# Tuning an antibody Fv against an N-acetyltransferase

The target is an N-acetyltransferase from Actinomycetota: MPIEVVDNAAESRFEILVDGKVAGFADYLLLPTKIVFTHTEVRSEYEGQGLASRLIKHALDVSRDTGLTVVPQCPYVTRLIERNPEYKDLLDASVTG

The starting Fv, with its heavy chain (HC) and light chain (LC) each numbered sequentially: VH: QVQLVQSGAEVKKPGASVKVSCKASGYTFTDYDENWVRQAPGQGLEWMGEIYHGNRFIYYDEKFQGRVTMTRDTSISTAYMELSRLRSDDTAVYYCARRDKGGPRREEYWGQGTTVTVSS VL: DIQMTQSPSFLSASVGDRVTITCRASQSIDMRLAWYQQKPEKAPKRLIYKANNLQSGVPSRFSGSGSGTEFTLTISSLQPEDFATYYCQQQYMLPWTFGQGTKLEIK

All structures and effects described here are model predictions, and none has been tested in an experiment.

## 1. LC Arg32Lys

Can lysine stand in for LC Arg32? The mutant is far less likely to bind, by the model. Arginine rests against target Ala10 and hydrogen-bonds to its backbone and to target Ser12, whereas the mutant cannot be placed reliably. Lysine keeps the charge, so arginine's reach and branched hydrogen-bonding group probably matter.

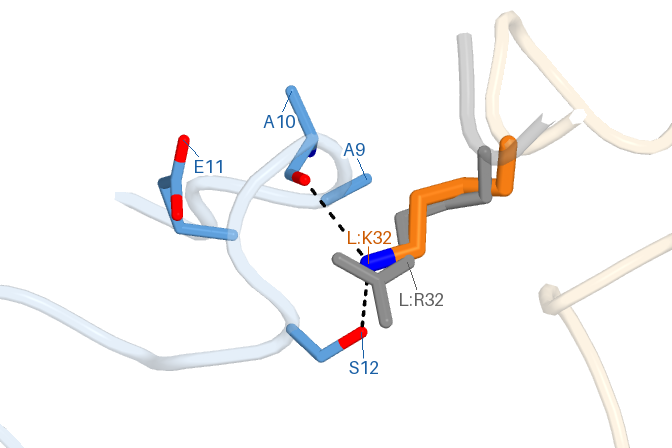
LC Arg32Lys beside target Ala9, Ala10, Glu11 and Ser12, with the old side chain gray, the new one orange and target residues blue. Here and below, any dashes link polar atoms that lie close in one sampled model; the text counts only contacts that most of the models share.

## 2. HC Arg56Gln and LC Tyr92Leu

What happens when HC Arg56Gln is paired with LC Tyr92Leu? Predicted binding is weaker. Glutamine loses arginine's hydrogen bond to the target Gln73 backbone, and leuc­ine only grazes target Ala9 and Leu30, where tyrosine packed against Leu30. New contacts elsewhere, HC Tyr52 with target Thr38 and LC Trp96 with target Leu29, apparently do not compensate. Either mutation could be responsible.

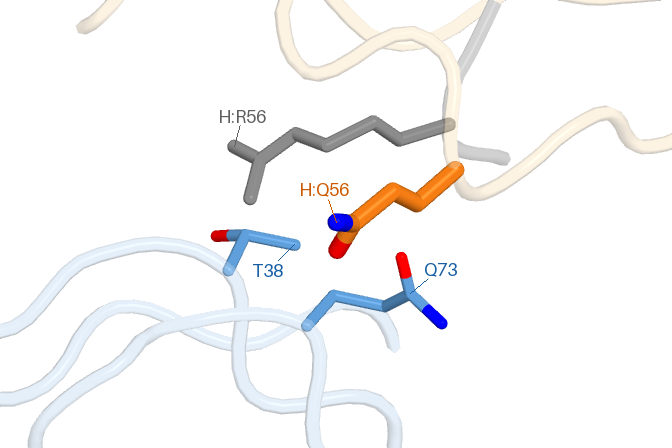
HC Arg56Gln with target Thr38 and Gln73.

## 3. LC Tyr92Phe

How does LC Tyr92Phe, which removes only a hydroxyl, fare? It is predicted to destabilize the complex severely. The parent's tyrosine lies against target Leu30, while the mutant has no dependable binding geometry. That contact does not explain the loss, since phenylalanine keeps the ring.

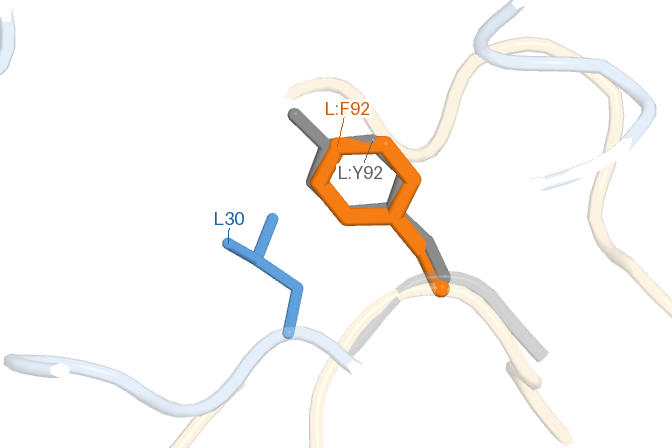
LC Tyr92Phe with target Leu30.

## 4. HC Tyr59Met and LC Leu94Arg

What do HC Tyr59Met and LC Leu94Arg do together? The predicted effect is strongly negative. Both original residues touch target Leu31, and LC Leu94 shares a backbone hydrogen bond with target Leu30. No convincing complex emerges for the mutant. A charge may suit this hydrophobic patch poorly, though losing the aromatic ring could matter too.

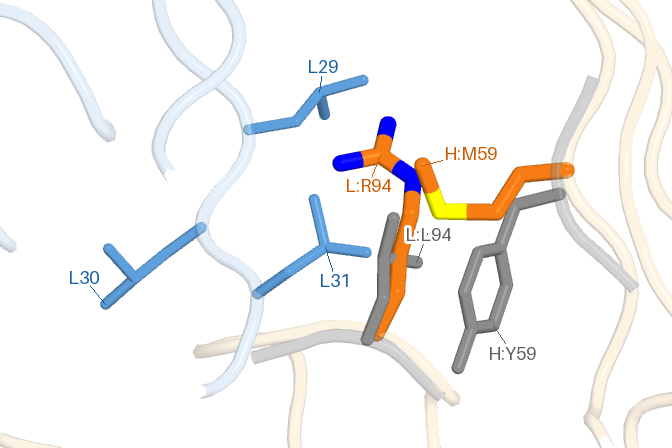
LC Leu94Arg and HC Tyr59Met laid onto the parent's pose, with target Leu29, Leu30 and Leu31.

## 5. LC Asp30Asn

What follows when LC Asp30Asn removes a negative charge? Predicted binding is stronger, and this mutant becomes the parent. Both side chains pack against target Ala9, while elsewhere HC Arg56 loses its contacts with target Gln73. No new contact explains the gain, but a neutral residue may be more comfortable near the target helix carrying Glu11.

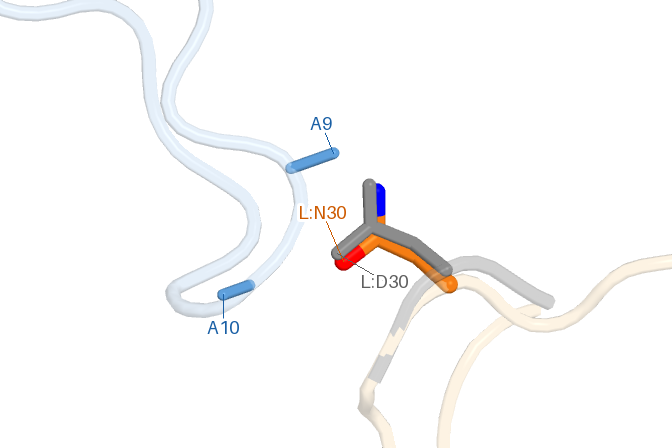
LC Asp30Asn with target Ala9 and Ala10.

## 6. HC Phe57Tyr

What does adding a hydroxyl through HC Phe57Tyr do? In this parent, predicted binding becomes much weaker. Phenylalanine sits against target Leu29, Val36 and Gln73. The mutant's placement is too uncertain to show what becomes of those contacts, so the cause is unclear.

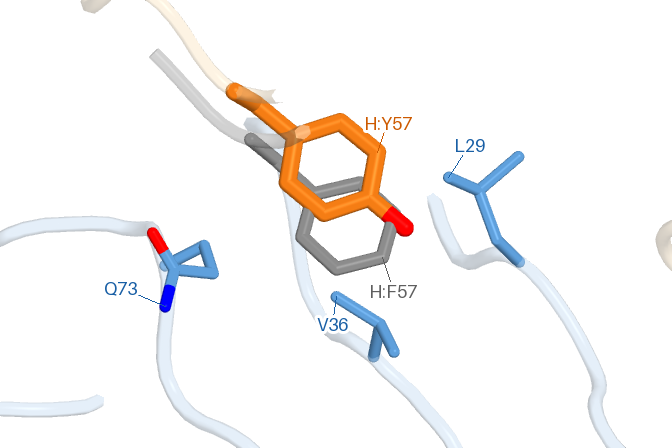
HC Phe57Tyr laid onto the parent's pose, with target Leu29, Val36 and Gln73.

## 7. HC Gly54Arg

How does the complex respond to a long, charged side chain from HC Gly54Arg? By the model, this mutant is much less likely to bind. Glycine has no consistent target contact, and with arginine the Fv finds no reliable position. Perhaps the loop, with its present neighboring residues, cannot accommodate the bulk.

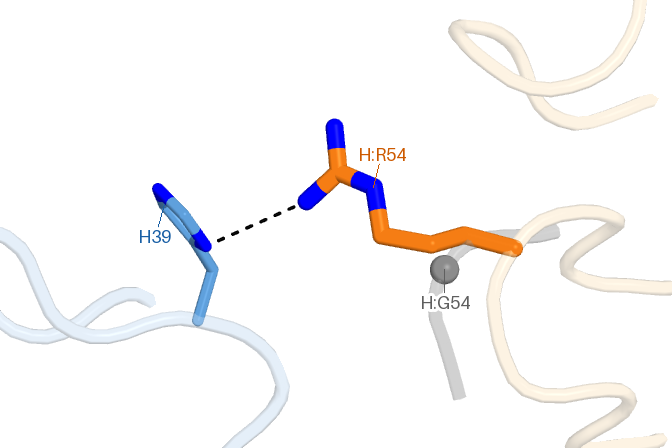
HC Gly54Arg with target His39.

## 8. LC Asn30Gln and LC Asn53Ile

What comes of combining LC Asn30Gln with LC Asn53Ile? The pair is predicted to destabilize the complex greatly. In the parent, LC Asn30 touches target Ala9 and LC Asn53 has no lasting target contact. The mutant yields no trustworthy structure of the complex, and neither mutation can be singled out.

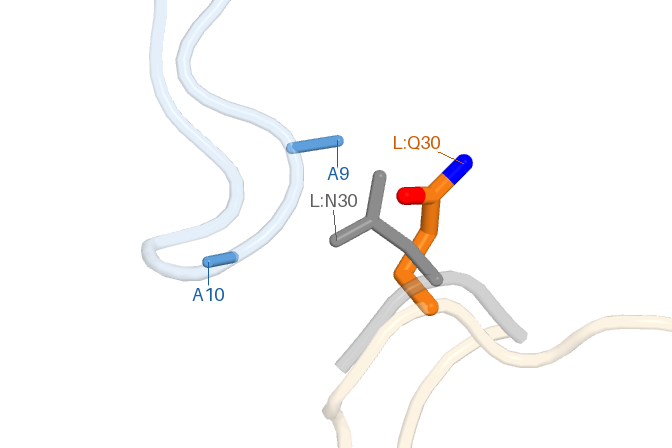
LC Asn30Gln with target Ala9 and Ala10.

## 9. HC Gly54Arg and HC Asn55Ser

What if HC Gly54Arg comes with HC Asn55Ser? The predicted effect is positive, and both mutations pass into the new parent. Arginine packs against target His39, hydrogen-bonds to it and forms a salt bridge with target Glu41. Serine gives up asparagine's hydrogen bond to the target Gln73 backbone but touches Gln73 and Thr38. Elsewhere, LC Lys50 loses contact with target Ala10.

Since arginine alone fared badly, the smaller serine plausibly lets it settle into place. A mutation's value can depend on its neighbor.

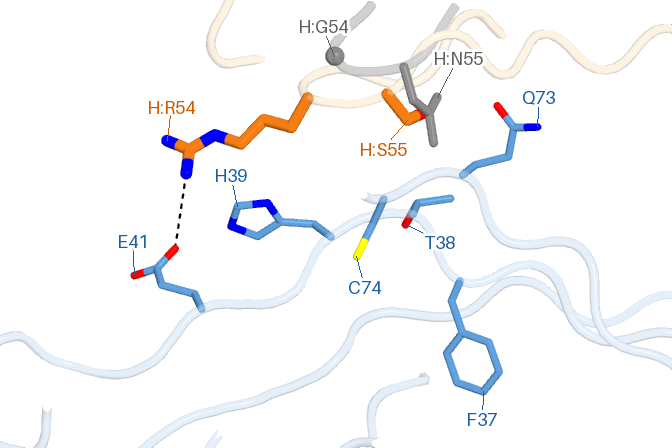
HC Gly54Arg and HC Asn55Ser with target Phe37, Thr38, His39, Glu41, Gln73 and Cys74.

## 10. LC Asn30Ile

Does the hydrophobic side chain of LC Asn30Ile make a difference? Predicted binding is about the same, so the parent keeps asparagine. Isoleucine meets target Ala9 just as asparagine does, suggesting that this contact needs no amide.

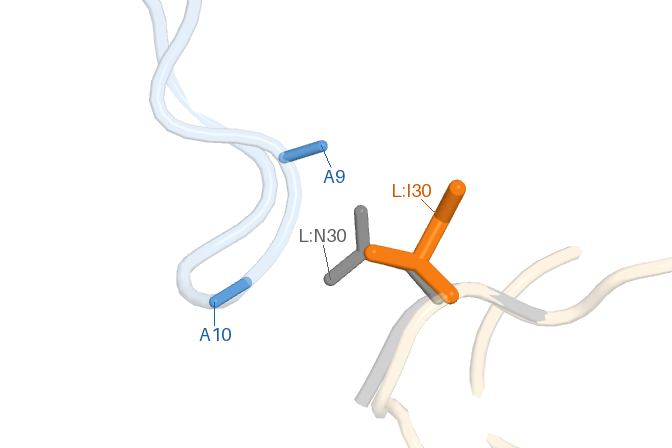
LC Asn30Ile with target Ala9 and Ala10.

## 11. HC Phe57Ser

Can a small, polar serine replace HC Phe57? Predicted binding is far weaker. The parent's ring spans target Leu29, Val36 and Gln73, and without it the model cannot settle on a complex. Serine is probably too small to cover this largely hydrophobic surface.

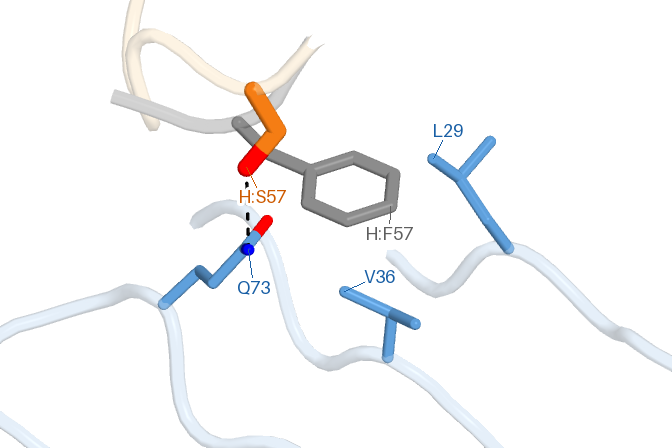
HC Phe57Ser with target Leu29, Val36 and Gln73.

## 12. LC Trp96Tyr

What does a smaller aromatic ring do in LC Trp96Tyr? It is predicted to stabilize the complex and is carried forward. Tryptophan packs against target Leu29, whereas tyrosine only brushes it. Reduced contact does not explain the gain, although a smaller ring might ease crowding.

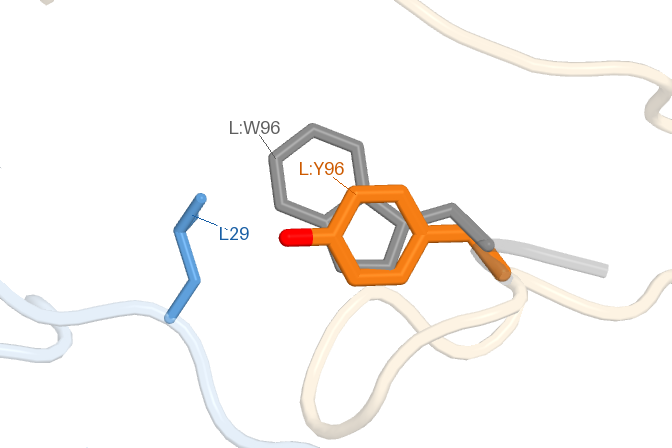
LC Trp96Tyr with target Leu29.

## 13. HC Phe57Tyr

How does HC Phe57Tyr behave in the current parent? The predicted effect is roughly neutral, and phenylalanine stays. Tyrosine preserves the packing with target Leu29, Val36 and Gln73. Its earlier penalty therefore seems to depend on the surrounding sequence, rather than on a site that always excludes a hydroxyl.

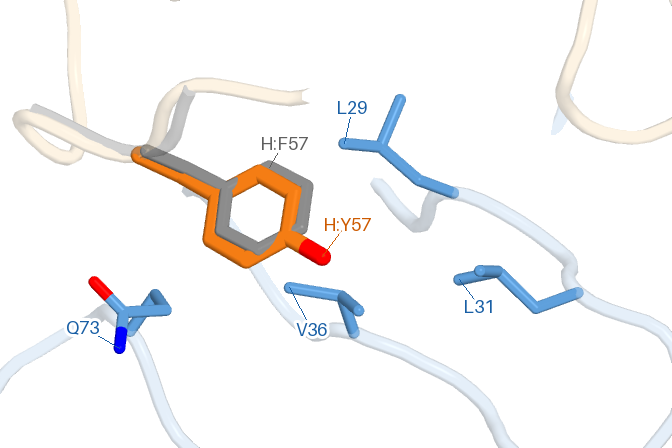
HC Phe57Tyr with target Leu29, Leu31, Val36 and Gln73.

## 14. HC Ser55Asn

What happens when HC Ser55Asn restores the original residue? The mutant is less likely to bind, by the model, so serine remains. Serine packs against target Thr38 and Gln73, and asparagine hydrogen-bonds to both backbones, but HC Arg54 loses its salt bridge with target Glu41. This supports the idea that serine helps by accommodating its neighbor.

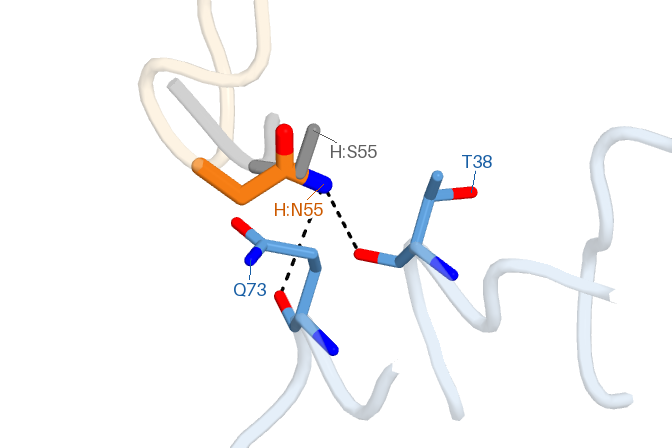
HC Ser55Asn with target Thr38 and Gln73.

## 15. HC Tyr52Glu

What is the result of trading a ring for an acid in HC Tyr52Glu? Predicted binding is stronger, making this mutant the parent. Tyrosine contacts target Leu29, while glutamate contacts both Leu29 and Thr38. No salt bridge to the target appears, so the added packing may contribute, and the role of the charge is unclear.

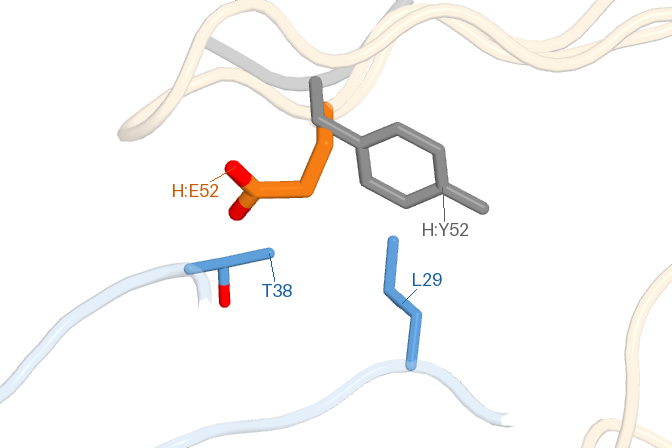
HC Tyr52Glu with target Leu29 and Thr38.

## 16. HC Phe57Tyr

With HC Glu52 in place, what does HC Phe57Tyr do? Predicted binding is essentially unchanged, and the parent is retained. Either ring lies against target Leu29, Val36 and Gln73, with no evident benefit from the hydroxyl.

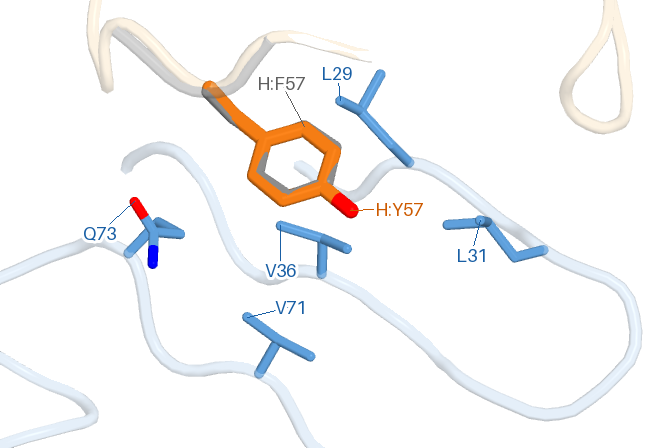
HC Phe57Tyr with target Leu29, Leu31, Val36, Val71 and Gln73.

## The resulting design and what the target wants

The best design carries HC Tyr52Glu, Gly54Arg and Asn55Ser, together with LC Asp30Asn and Trp96Tyr. Its predicted binding is far stronger than that of the starting Fv, and its interface is modelled with confidence.

Its sequence is: VH: QVQLVQSGAEVKKPGASVKVSCKASGYTFTDYDENWVRQAPGQGLEWMGEIEHRSRFIYYDEKFQGRVTMTRDTSISTAYMELSRLRSDDTAVYYCARRDKGGPRREEYWGQGTTVTVSS VL: DIQMTQSPSFLSASVGDRVTITCRASQSINMRLAWYQQKPEKAPKRLIYKANNLQSGVPSRFSGSGSGTEFTLTISSLQPEDFATYYCQQQYMLPYTFGQGTKLEIK

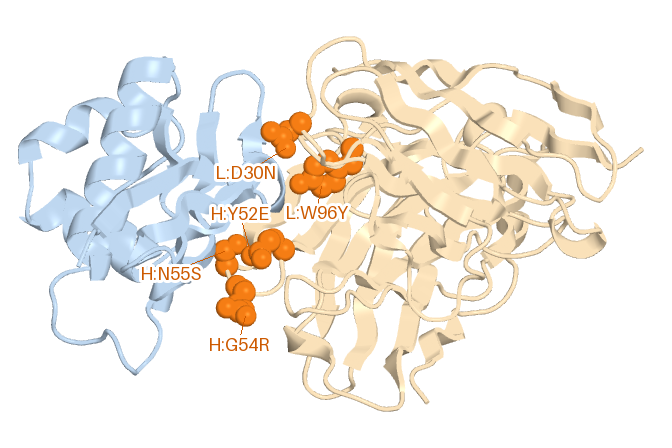
The whole final complex, with the target pale blue, the binder pale orange and side chains that differ from the start as orange spheres.

The predictions favor hydrophobic coverage of the target's Leu29 to Pro32 stretch and Val36. HC position 57 calls for an aromatic ring, with phenylalanine the more dependable choice across parents. HC Tyr59 and LC Tyr92, Met93 and Leu94 extend that coverage, and LC Leu94 adds a backbone hydrogen bond to target Leu30. Near target Leu29, glutamate is preferred to tyrosine at HC position 52, and tyrosine to tryptophan at LC position 96.

Polar contacts complete the modelled interface. On the target helix, LC Arg32 hydrogen-bonds to Ala10 and to nearby Ser12, LC Lys50 pairs with Glu11, and a neutral asparagine or isoleucine at LC position 30 meets Ala9. HC Arg54 engages target His39 and Glu41, and is favored when the small HC Ser55 sits beside it.

The predictions argue against lysine at LC position 32, phenylalanine at LC position 92, serine at HC position 57, and HC Arg54 next to Asn55. They also disfavor HC Arg56Gln with LC Tyr92Leu, HC Tyr59Met with LC Leu94Arg, and LC Asn30Gln with LC Asn53Ile, though these are judged only as pairs.